Fitting a minibinder to a Carboxydothermus DUF1285 protein

How can a small helical protein cover aromatic and aliphatic side chains while also accommodating the amides and charges among them? That is the problem posed by this site on the DUF1285 domain-containing protein from Carboxydothermus.

The target sequence is: MVNIKILLDKEGNWYYAGQQIINEKVIELFYKSLTCKSGHYYLVYNGEEQKICVEDAPYFAEGVVEKDSWLYLKLKGGLMFPMEGPVYFKNRIPYTTVNNLPVKFTRKAFWALSRYFSEDGQKVICGNFCTKIVEEGEGDEKGTS

The starting binder, 63 residues long, is: SIEAEVRRLKRIIDKVVDKVERGDYNLPDDVLMTAVLAFLSLFREGYLTEAEKQRYVEYLFLG

Folding the sequences together gives this model.
């Protein structure tokens, strides 16, 4: 029986056995070592792997960078991914998908992305990159007063 | 042997922790990650005293 001691919480904070990890260099290395296999998440380095618990998303976008007519997500831990999939929402929180893995937007990153919204708010457009903003289909929490 | 491997892993961790304890944070990524994974392995397998756990957490995760 394997006891999972490492947790990545819904805010992008790392914990070891309930103790928050605050060493920024270690956090950077954890994000860079993150791998998903068969629906489970691992830290993988030099052929060694450690299974971890991911509460919501494995990656967190902190910013958006325009480069060569494309948009890139600046992630926690210093990674940069080119945008690929649509923007979608869960419980009014925005996400996207890169390499079939969820990336959760911080409020700051989503606001930075909004500079590239089409006028009708249905697309993200930057040069050669275009993707949809998919509305959350349920949970009409704003429809009442 | 298991004892020799445990000693080897502790030496790897101790080299990094000793540097951090002295305020020397100039550590290559490979060196730091190898020490962190060695710590996690020894902790999982039950080869660390409580004092070692606390010291390694302090300098690897909190520093």
């Amino acid at each position: 029986m394997v006891n999972i001691k490492i947790l990545l919480d819904k805010e992008g904070n790392w914990y070891y056995a309930g103790q928050q990890i605050i060493n920024e260099k270690v956090i950077e290395l954890f994000y860079k070592s993150l791998t998903c296999k068969s629906g489970h998440y691992y830290l993988v380095y030099n052929g060694e792997e450690q299974k971890i618990c991911v509460e919501d998303a494995p990656y967190f976008a902190e910013g958006v960078v325009e480069k060569d007519s494309w948009l890139y997500l600046k992630l926690k831990g210093g990674l940069m991914f080119p945008m690929e999939g649509p923007v979608y929402f869960k419980n009014r929180i925005p996400y996207t998908t890169v390499n079939n893995l969820p990336v959760k937007f911080t409020r700051k990153a989503f606001w930075a992305l909004s500079r590239y919204f089409s006028e009708d708010g249905q697309k993200v457009i930057c040069g050669n990159f275009c993707t949809k903003i998919v509305e959350e289909g349920e949970g009409d929490e704003k429809g009442t007063s | 042997s298991i004892e020799a491997e445990v000693r080897r892993l502790k030496r790897i961790i101790d080299k990094v922790v000793d540097k951090v304890e002295r305020g020397d944070y100039n550590l290559p990524d490979d060196v730091l990650m190898t020490a962190v994974l060695a710590f996690l392995s020894l902790f999982r397998e039950g080869y660390l005293t409580e004092a070692e756990k606390q010291r390694y957490v302090e300098y690897l995760f909190l520093g």

All structures and binding effects here are computed predictions, and none is an experimental measurement.

The binder's second helix lies against target Tyr16, Leu29, Phe30 and Tyr45, while the end of its third helix meets the target loop around Ile21 and Asn23. Each trial makes substitutions in the baseline, meaning the best design so far.

Is D30V/M33V/R44Q/L62F predicted to outperform the baseline at binding? No, it falls far short. In the baseline's second helix, Asp30 rests on target Tyr45, Met33 covers target Leu29, Phe30 and Tyr45, and Arg44 hydrogen-bonds to target Gln50. In the tail, Leu62 touches target Gln19. The variant has no reliable bound structure, so the loss cannot be traced to one substitution.

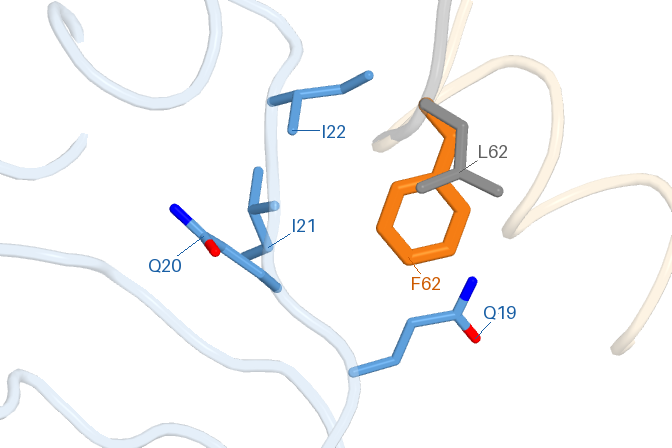
L62F is shown near target Gln19, Gln20, Ile21 and Ile22, with the old side chain gray, the new one orange and the target's residues blue. Only one of the repeated predictions is pictured each time, with dashes for its possible hydrogen bonds; a bond that most other predictions lack is treated as absent in the text.

Is predicted binding diminished in D29M/V36L/F61I/L62H? Yes, severely, and the binder cannot be placed with confidence. Methionine cannot keep Asp29's salt bridge to target Lys25, and leucine adds bulk where Val36 meets target Phe30. Isoleucine removes the Phe61 ring that lies against target Tyr16, Ile21 and Val26. Any of these could contribute.

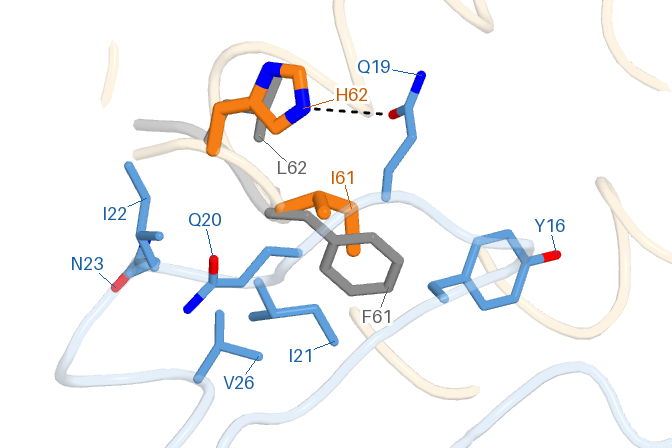
F61I/L62H is shown with target Tyr16, Gln19 through Asn23, and Val26.

Which direction does computed affinity move with D29E/L60S? Sharply downward, with no dependable binding geometry. Glutamate retains the charge that pairs with target Lys25 but carries it farther out. Binder Leu60 bonds to target Asn23 through its backbone, which serine could also do, so the old contacts do not readily explain the loss.

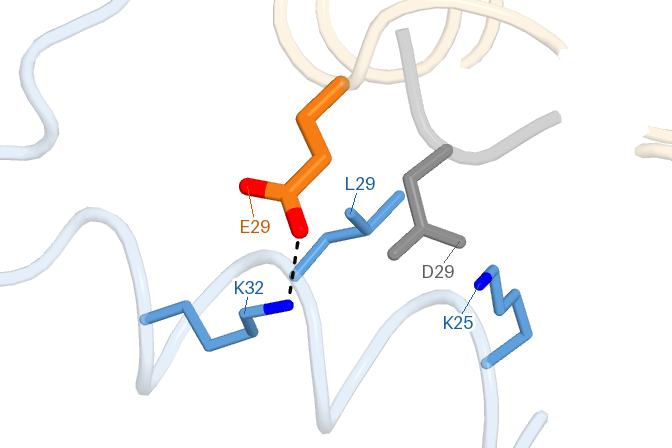
D29E is shown with target Lys25, Leu29 and Lys32.

Does L37A/F43K weaken or strengthen the modelled association? It weakens it. In the second helix, Ala37 still touches target Tyr45, though with a smaller side chain. Lys43 replaces a ring that rests on target Tyr16 and brings a positive charge close to target Lys5, so repulsion is one plausible cost.

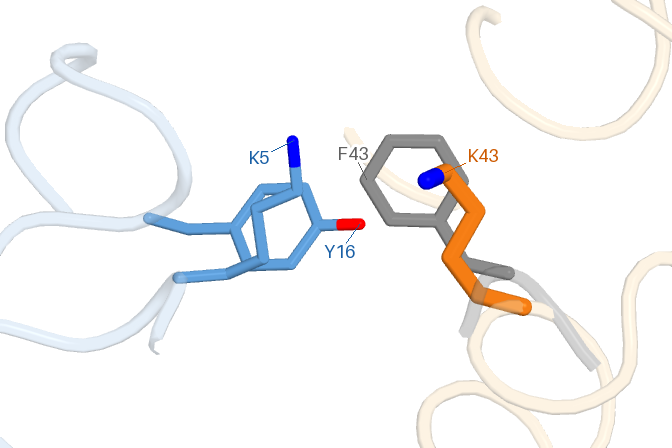
F43K is shown with target Lys5 and Tyr16.

Would you agree that D30Y/M33F binds better than the baseline? The prediction disagrees: it binds far worse, and its position on the target is uncertain. Both original residues contact target Tyr45, and two new rings may crowd a patch that flexible Met33 can adapt to.

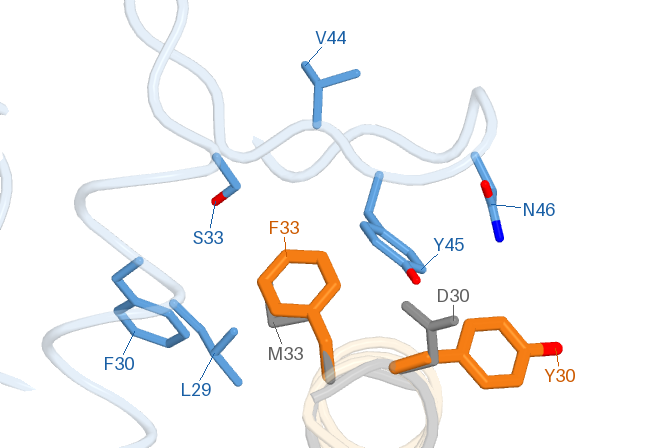
D30Y/M33F is shown with target Leu29, Phe30, Tyr45 and Asn46.

Is L32P/V36L expected to outperform the baseline? No, it underperforms badly, and no trustworthy complex emerges. Binder Leu32 ordinarily nestles against target Lys25, Val26 and Leu29, with Val36 against target Phe30. Proline lacks the backbone hydrogen that a helix relies on and may distort this stretch, although the larger Leu36 could also matter.

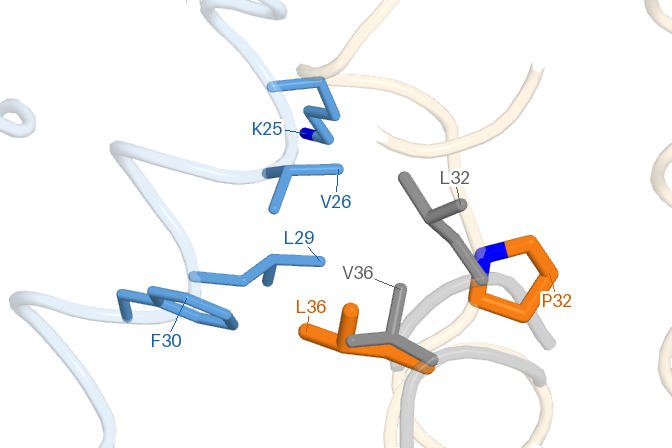
L32P/V36L is overlaid on the baseline pose beside target Lys25, Val26, Leu29 and Phe30.

Does D30R/L32I/F43Y/L60M diminish predicted binding? Yes, it does. Ile32 keeps target Lys25 and Leu29 but loses Val26, perhaps because isoleucine branches closer to the backbone. Arg30 trades packing on target Tyr45 for a backbone hydrogen bond. Tyr43 still meets target Tyr16, and Met60 preserves the backbone bond to target Asn23.

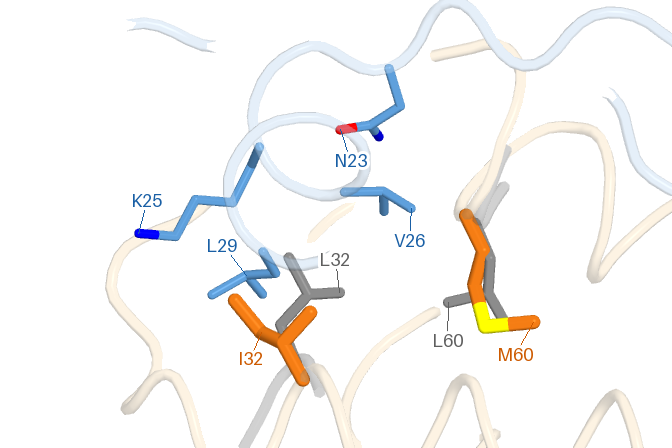
L32I/L60M is shown with target Asn23, Lys25, Val26 and Leu29.

Which way does D30E/M33Y/V36Y/F43N move the computed affinity? Steeply downward, leaving the bound arrangement unresolved. Binder Met33 and Val36 both lie against target Phe30, where two tyrosines may be too bulky. Asn43 also gives up the ring that contacts target Tyr16.

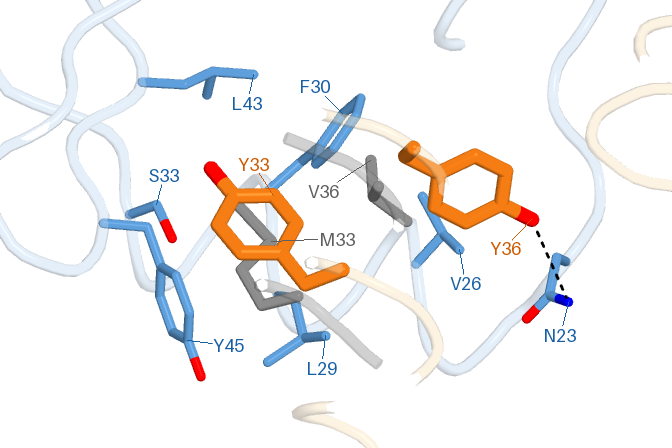
M33Y/V36Y is shown with target Val26, Leu29, Phe30 and Tyr45.

Is the modelled association weaker or stronger with M33F/F39Y? Much weaker, with no convincing placement of the binder. A rigid ring again replaces Met33, while a hydroxyl is added where binder Phe39 meets target Tyr16. Poor fit at position 33 would be consistent with the earlier trials, but burying a hydroxyl can also be costly.

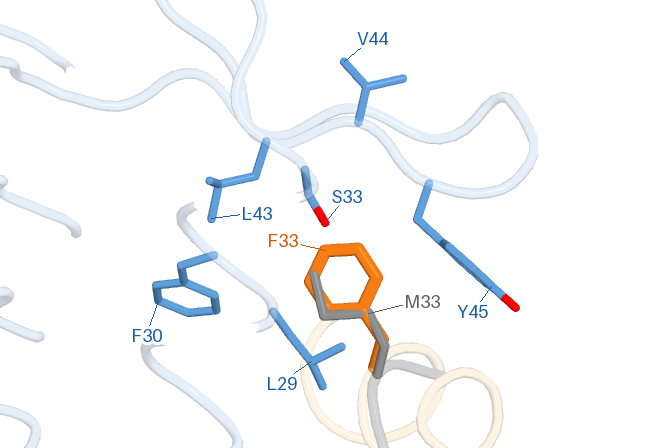
M33F is shown with target Leu29, Phe30, Leu43 and Tyr45.

Is it fair to call S41K/G63Q a better binder than the baseline? Yes, it is predicted to bind better. Neither serine nor lysine at position 41 in the second helix makes a lasting target contact, and the terminal residue only grazes target Asn23 before and after. The contacts do not explain the gain. Both substitutions are carried forward.

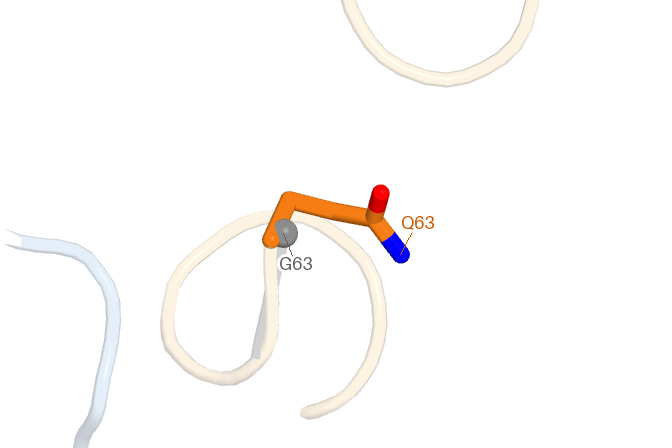
G63Q is shown with no target residue close enough to draw.

Does D29H/L40M outperform this baseline in predicted binding? Yes, by a wide margin. In the second helix, Met40 keeps leucine's contacts with target Ile6 and Tyr16, reaches target Phe30 and adds a backbone hydrogen bond to Tyr16. His29 stays against target Leu29, giving up both the salt bridge to target Lys25 and the like-charge encounter with target Glu28.

Elsewhere, binder Phe43 gains target Ala17, and Val57 takes over from Leu62 in touching target Gln19. Flexible methionine may fill the hydrophobic patch better, but this trial cannot divide the credit. Both substitutions enter the baseline.

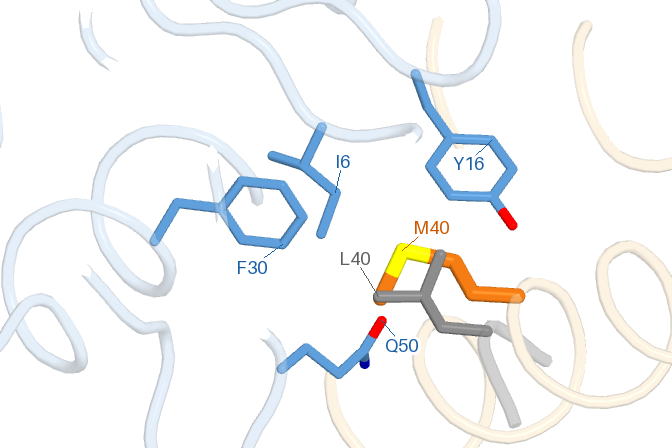
L40M is shown with target Ile6, Tyr16, Phe30 and Gln50.

Is computed binding diminished in Y25V/F43L/R44K/F61I? Yes, greatly, and no reliable complex is obtained. In the baseline, the binder's loop residue Tyr25 makes a backbone hydrogen bond to target Lys25, and Arg44 bonds to target Gln50. The variant alters both and removes the rings at 43 and 61 that contact target Tyr16, leaving several possible causes.

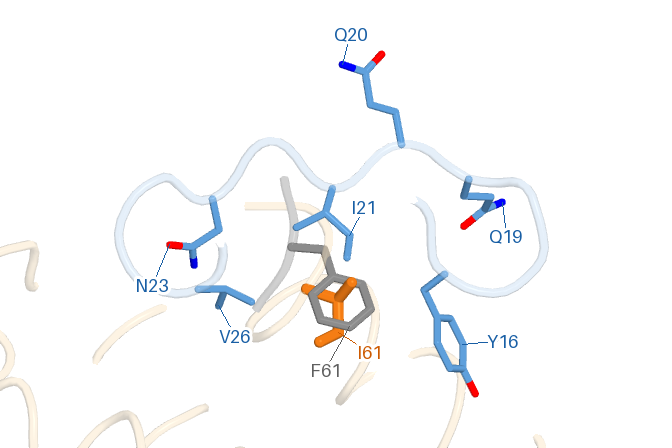
F61I is shown with target Tyr16, Ile21, Asn23 and Val26.

Where does predicted affinity go with F43Y/F61I? Far downward, with the binding geometry in doubt. Tyr43 keeps its contact with target Tyr16 in an earlier trial, so suspicion falls more on Ile61. Its short, branched side chain may fail to span target Tyr16, Ile21 and Val26, unsettling the adjacent backbone bonds to target Ile22 and Asn23.

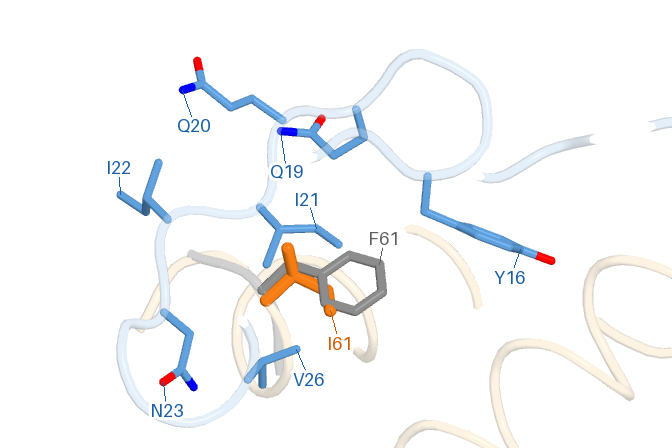
F61I is overlaid on the baseline pose beside target Tyr16, Gln19 through Asn23, and Val26.

Does D30Y/F61H weaken or strengthen the modelled association? It weakens it greatly, and the new contacts cannot be assigned. Binder Asp30 only brushes target Tyr45 in this baseline, whereas Phe61 is closely engaged. Histidine keeps a ring at 61, but perhaps one too small and polar for its neighbors.

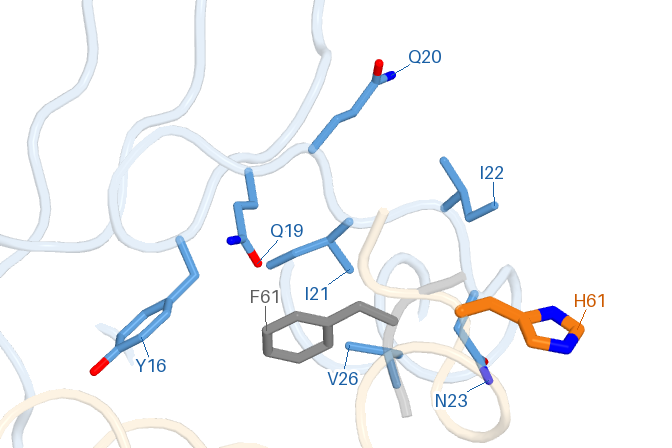
F61H is shown with target Tyr16, Gln19 through Asn23, and Val26.

Would you accept that L60S/F61Y is a better binder than the baseline? The prediction says it is far worse. The binder shifts, and Ser60 loses the backbone bond to target Asn23. Tyr61 leaves target Tyr16, Ile21 and Ile22, lying instead against Asn23, Lys25 and Val26. Binder Leu32 and Met40 also lose packing, despite new hydrogen bonds from His29 and Asp30. The added hydroxyl may not fit where phenylalanine sits.

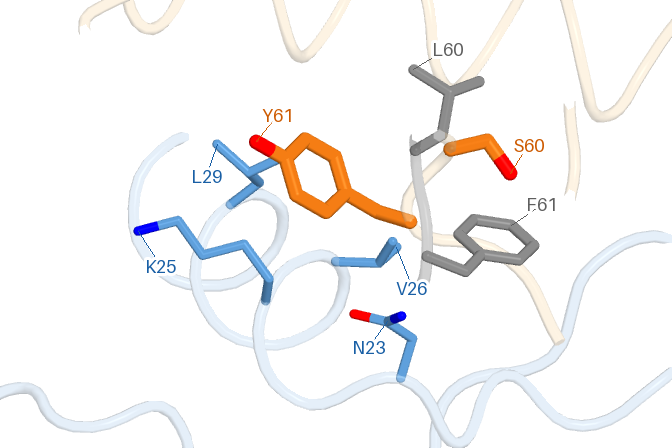
L60S/F61Y is shown with target Asn23, Lys25, Val26 and Leu29, with the baseline binder overlaid on the variant's pose.

Is L32F/L37F predicted to outperform the baseline? No, it underperforms heavily. Phe32 keeps target Lys25 and Val26 but loses Leu29, while Phe37 keeps target Tyr45 and adds target Leu43. Binder Asp30 and Leu62 also gain contacts, so touching more of the target need not mean fitting it better. The rings may simply be the wrong shape.

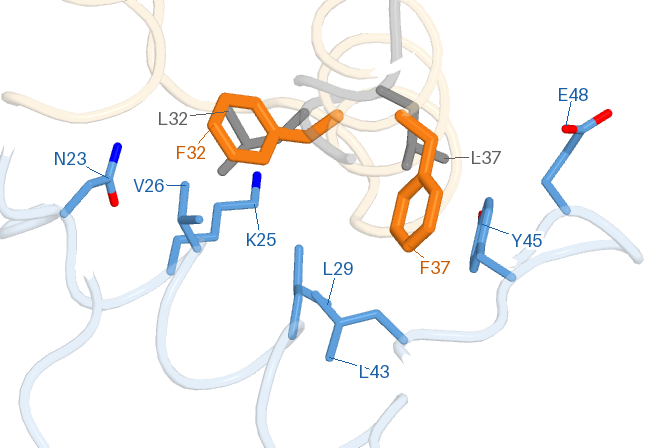
L32F/L37F is shown with target Lys25, Val26, Leu29, Leu43 and Tyr45.

Is expected binding diminished by M33Y/F43V? Yes, drastically. Tyr33 retains target Leu29 and Tyr45 but loses Phe30, and Val43 retains target Lys5 but loses Tyr16 and Ala17. The binder moves, drawing His29 and Leu32 off target Leu29 and breaking Met40's backbone bond to target Tyr16. A ring at 33 may keep the helix from seating properly.

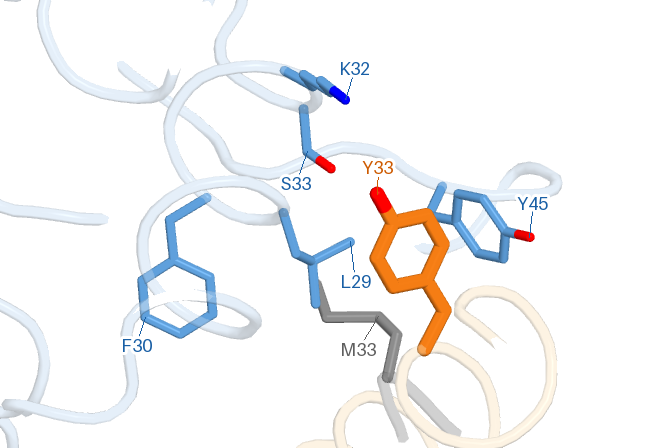
M33Y is shown with target Leu29, Phe30, Lys32, Ser33 and Tyr45.

Which direction does computed affinity take with F43L/V57H/F61L/L62K? Sharply downward, without a credible bound structure. Both leucines replace rings that lie on target Tyr16, while histidine and lysine replace hydrophobic residues near target Gln19. Hydrophobicity alone may be insufficient at 61, though the other substitutions cloud that inference.

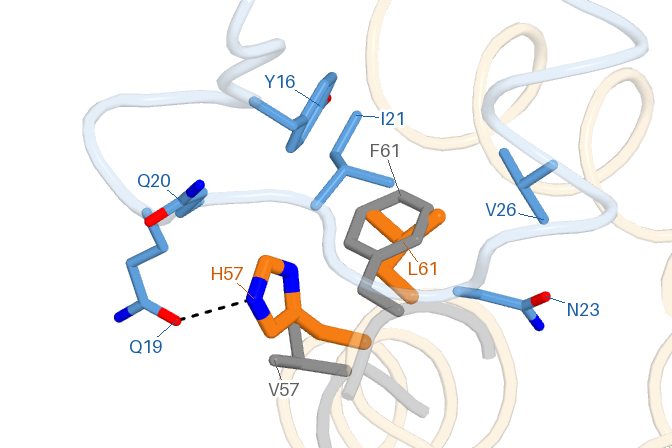
V57H/F61L is shown with target Tyr16, Gln19, Ile21 and Val26.

Does H29D/L37M/F43A/Q54R weaken or strengthen the predicted association? It strengthens it. Asp29 restores the salt bridge to target Lys25, along with the nearby like charge of target Glu28. Met37 keeps target Tyr45 and extends to Glu48 and Glu49. Ala43 scarcely reaches target Tyr16, and Arg54 in the third helix, like the glutamine before it, has no steady target partner.

Binder Asp30 now hydrogen-bonds to target Tyr45 and Asn46, and Phe39 meets target Tyr16 as Met40 leaves it. Val57 loses target Gln19. Closer engagement around target Tyr45 may outweigh these losses, but no substitution is isolated. All four are kept.

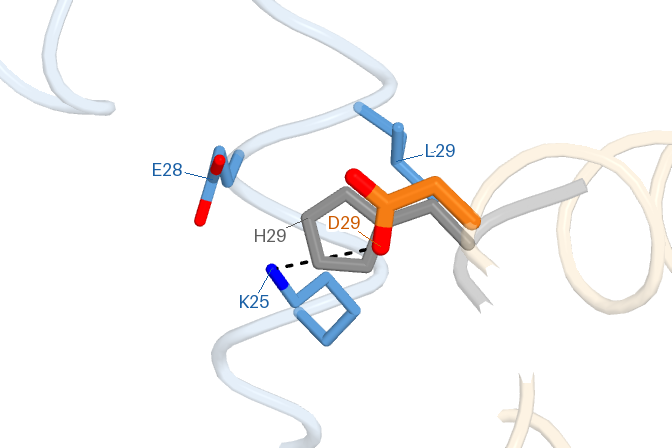
H29D is shown with target Lys25, Glu28 and Leu29.

This variant is the best overall. It differs from the start by L37M/L40M/S41K/F43A/Q54R/G63Q and is predicted to bind far better, with a confidently modelled interface.

Its sequence is: SIEAEVRRLKRIIDKVVDKVERGDYNLPDDVLMTAVMAFMKLAREGYLTEAEKRRYVEYLFLQ

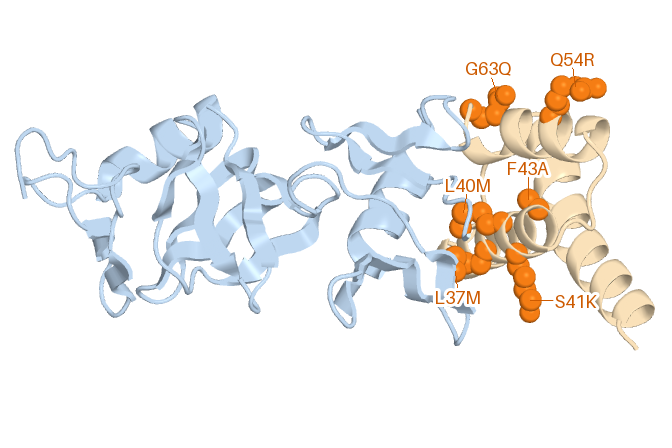
The whole complex is shown with the target pale blue, the binder pale orange and the side chains that differ from the start as orange spheres.

What, then, does this target want? The predictions favor a second helix with aliphatic or flexible hydrophobic side chains: Leu32 against target Lys25, Val26 and Leu29, Met33 and Val36 against target Phe30, Met37 along target Tyr45, and Met40 against target Ile6 and Phe30. In the third helix they favor Phe61, its ring among target Tyr16, Ile21, Val26 and Phe30 and its backbone paired with target Ile22 and Asn23. Binder Phe39 and Val57 also cover target Tyr16.

Around this core, the favored design pairs binder Asp29 and Lys41 with target Lys25 and Glu48, and places hydrogen bonds from Asp30 to target Tyr45 and Asn46 and from Arg44 to target Gln50. Neither the salt bridge at 29 nor a ring at 43 appears essential. Since every trial combines substitutions, the cautions are inferences: the predictions disfavor replacing Phe61, putting rings at binder positions 32 or 33, enlarging Val36, shortening Leu60 to serine, adding proline to the second helix, or setting a positive charge beside target Lys5.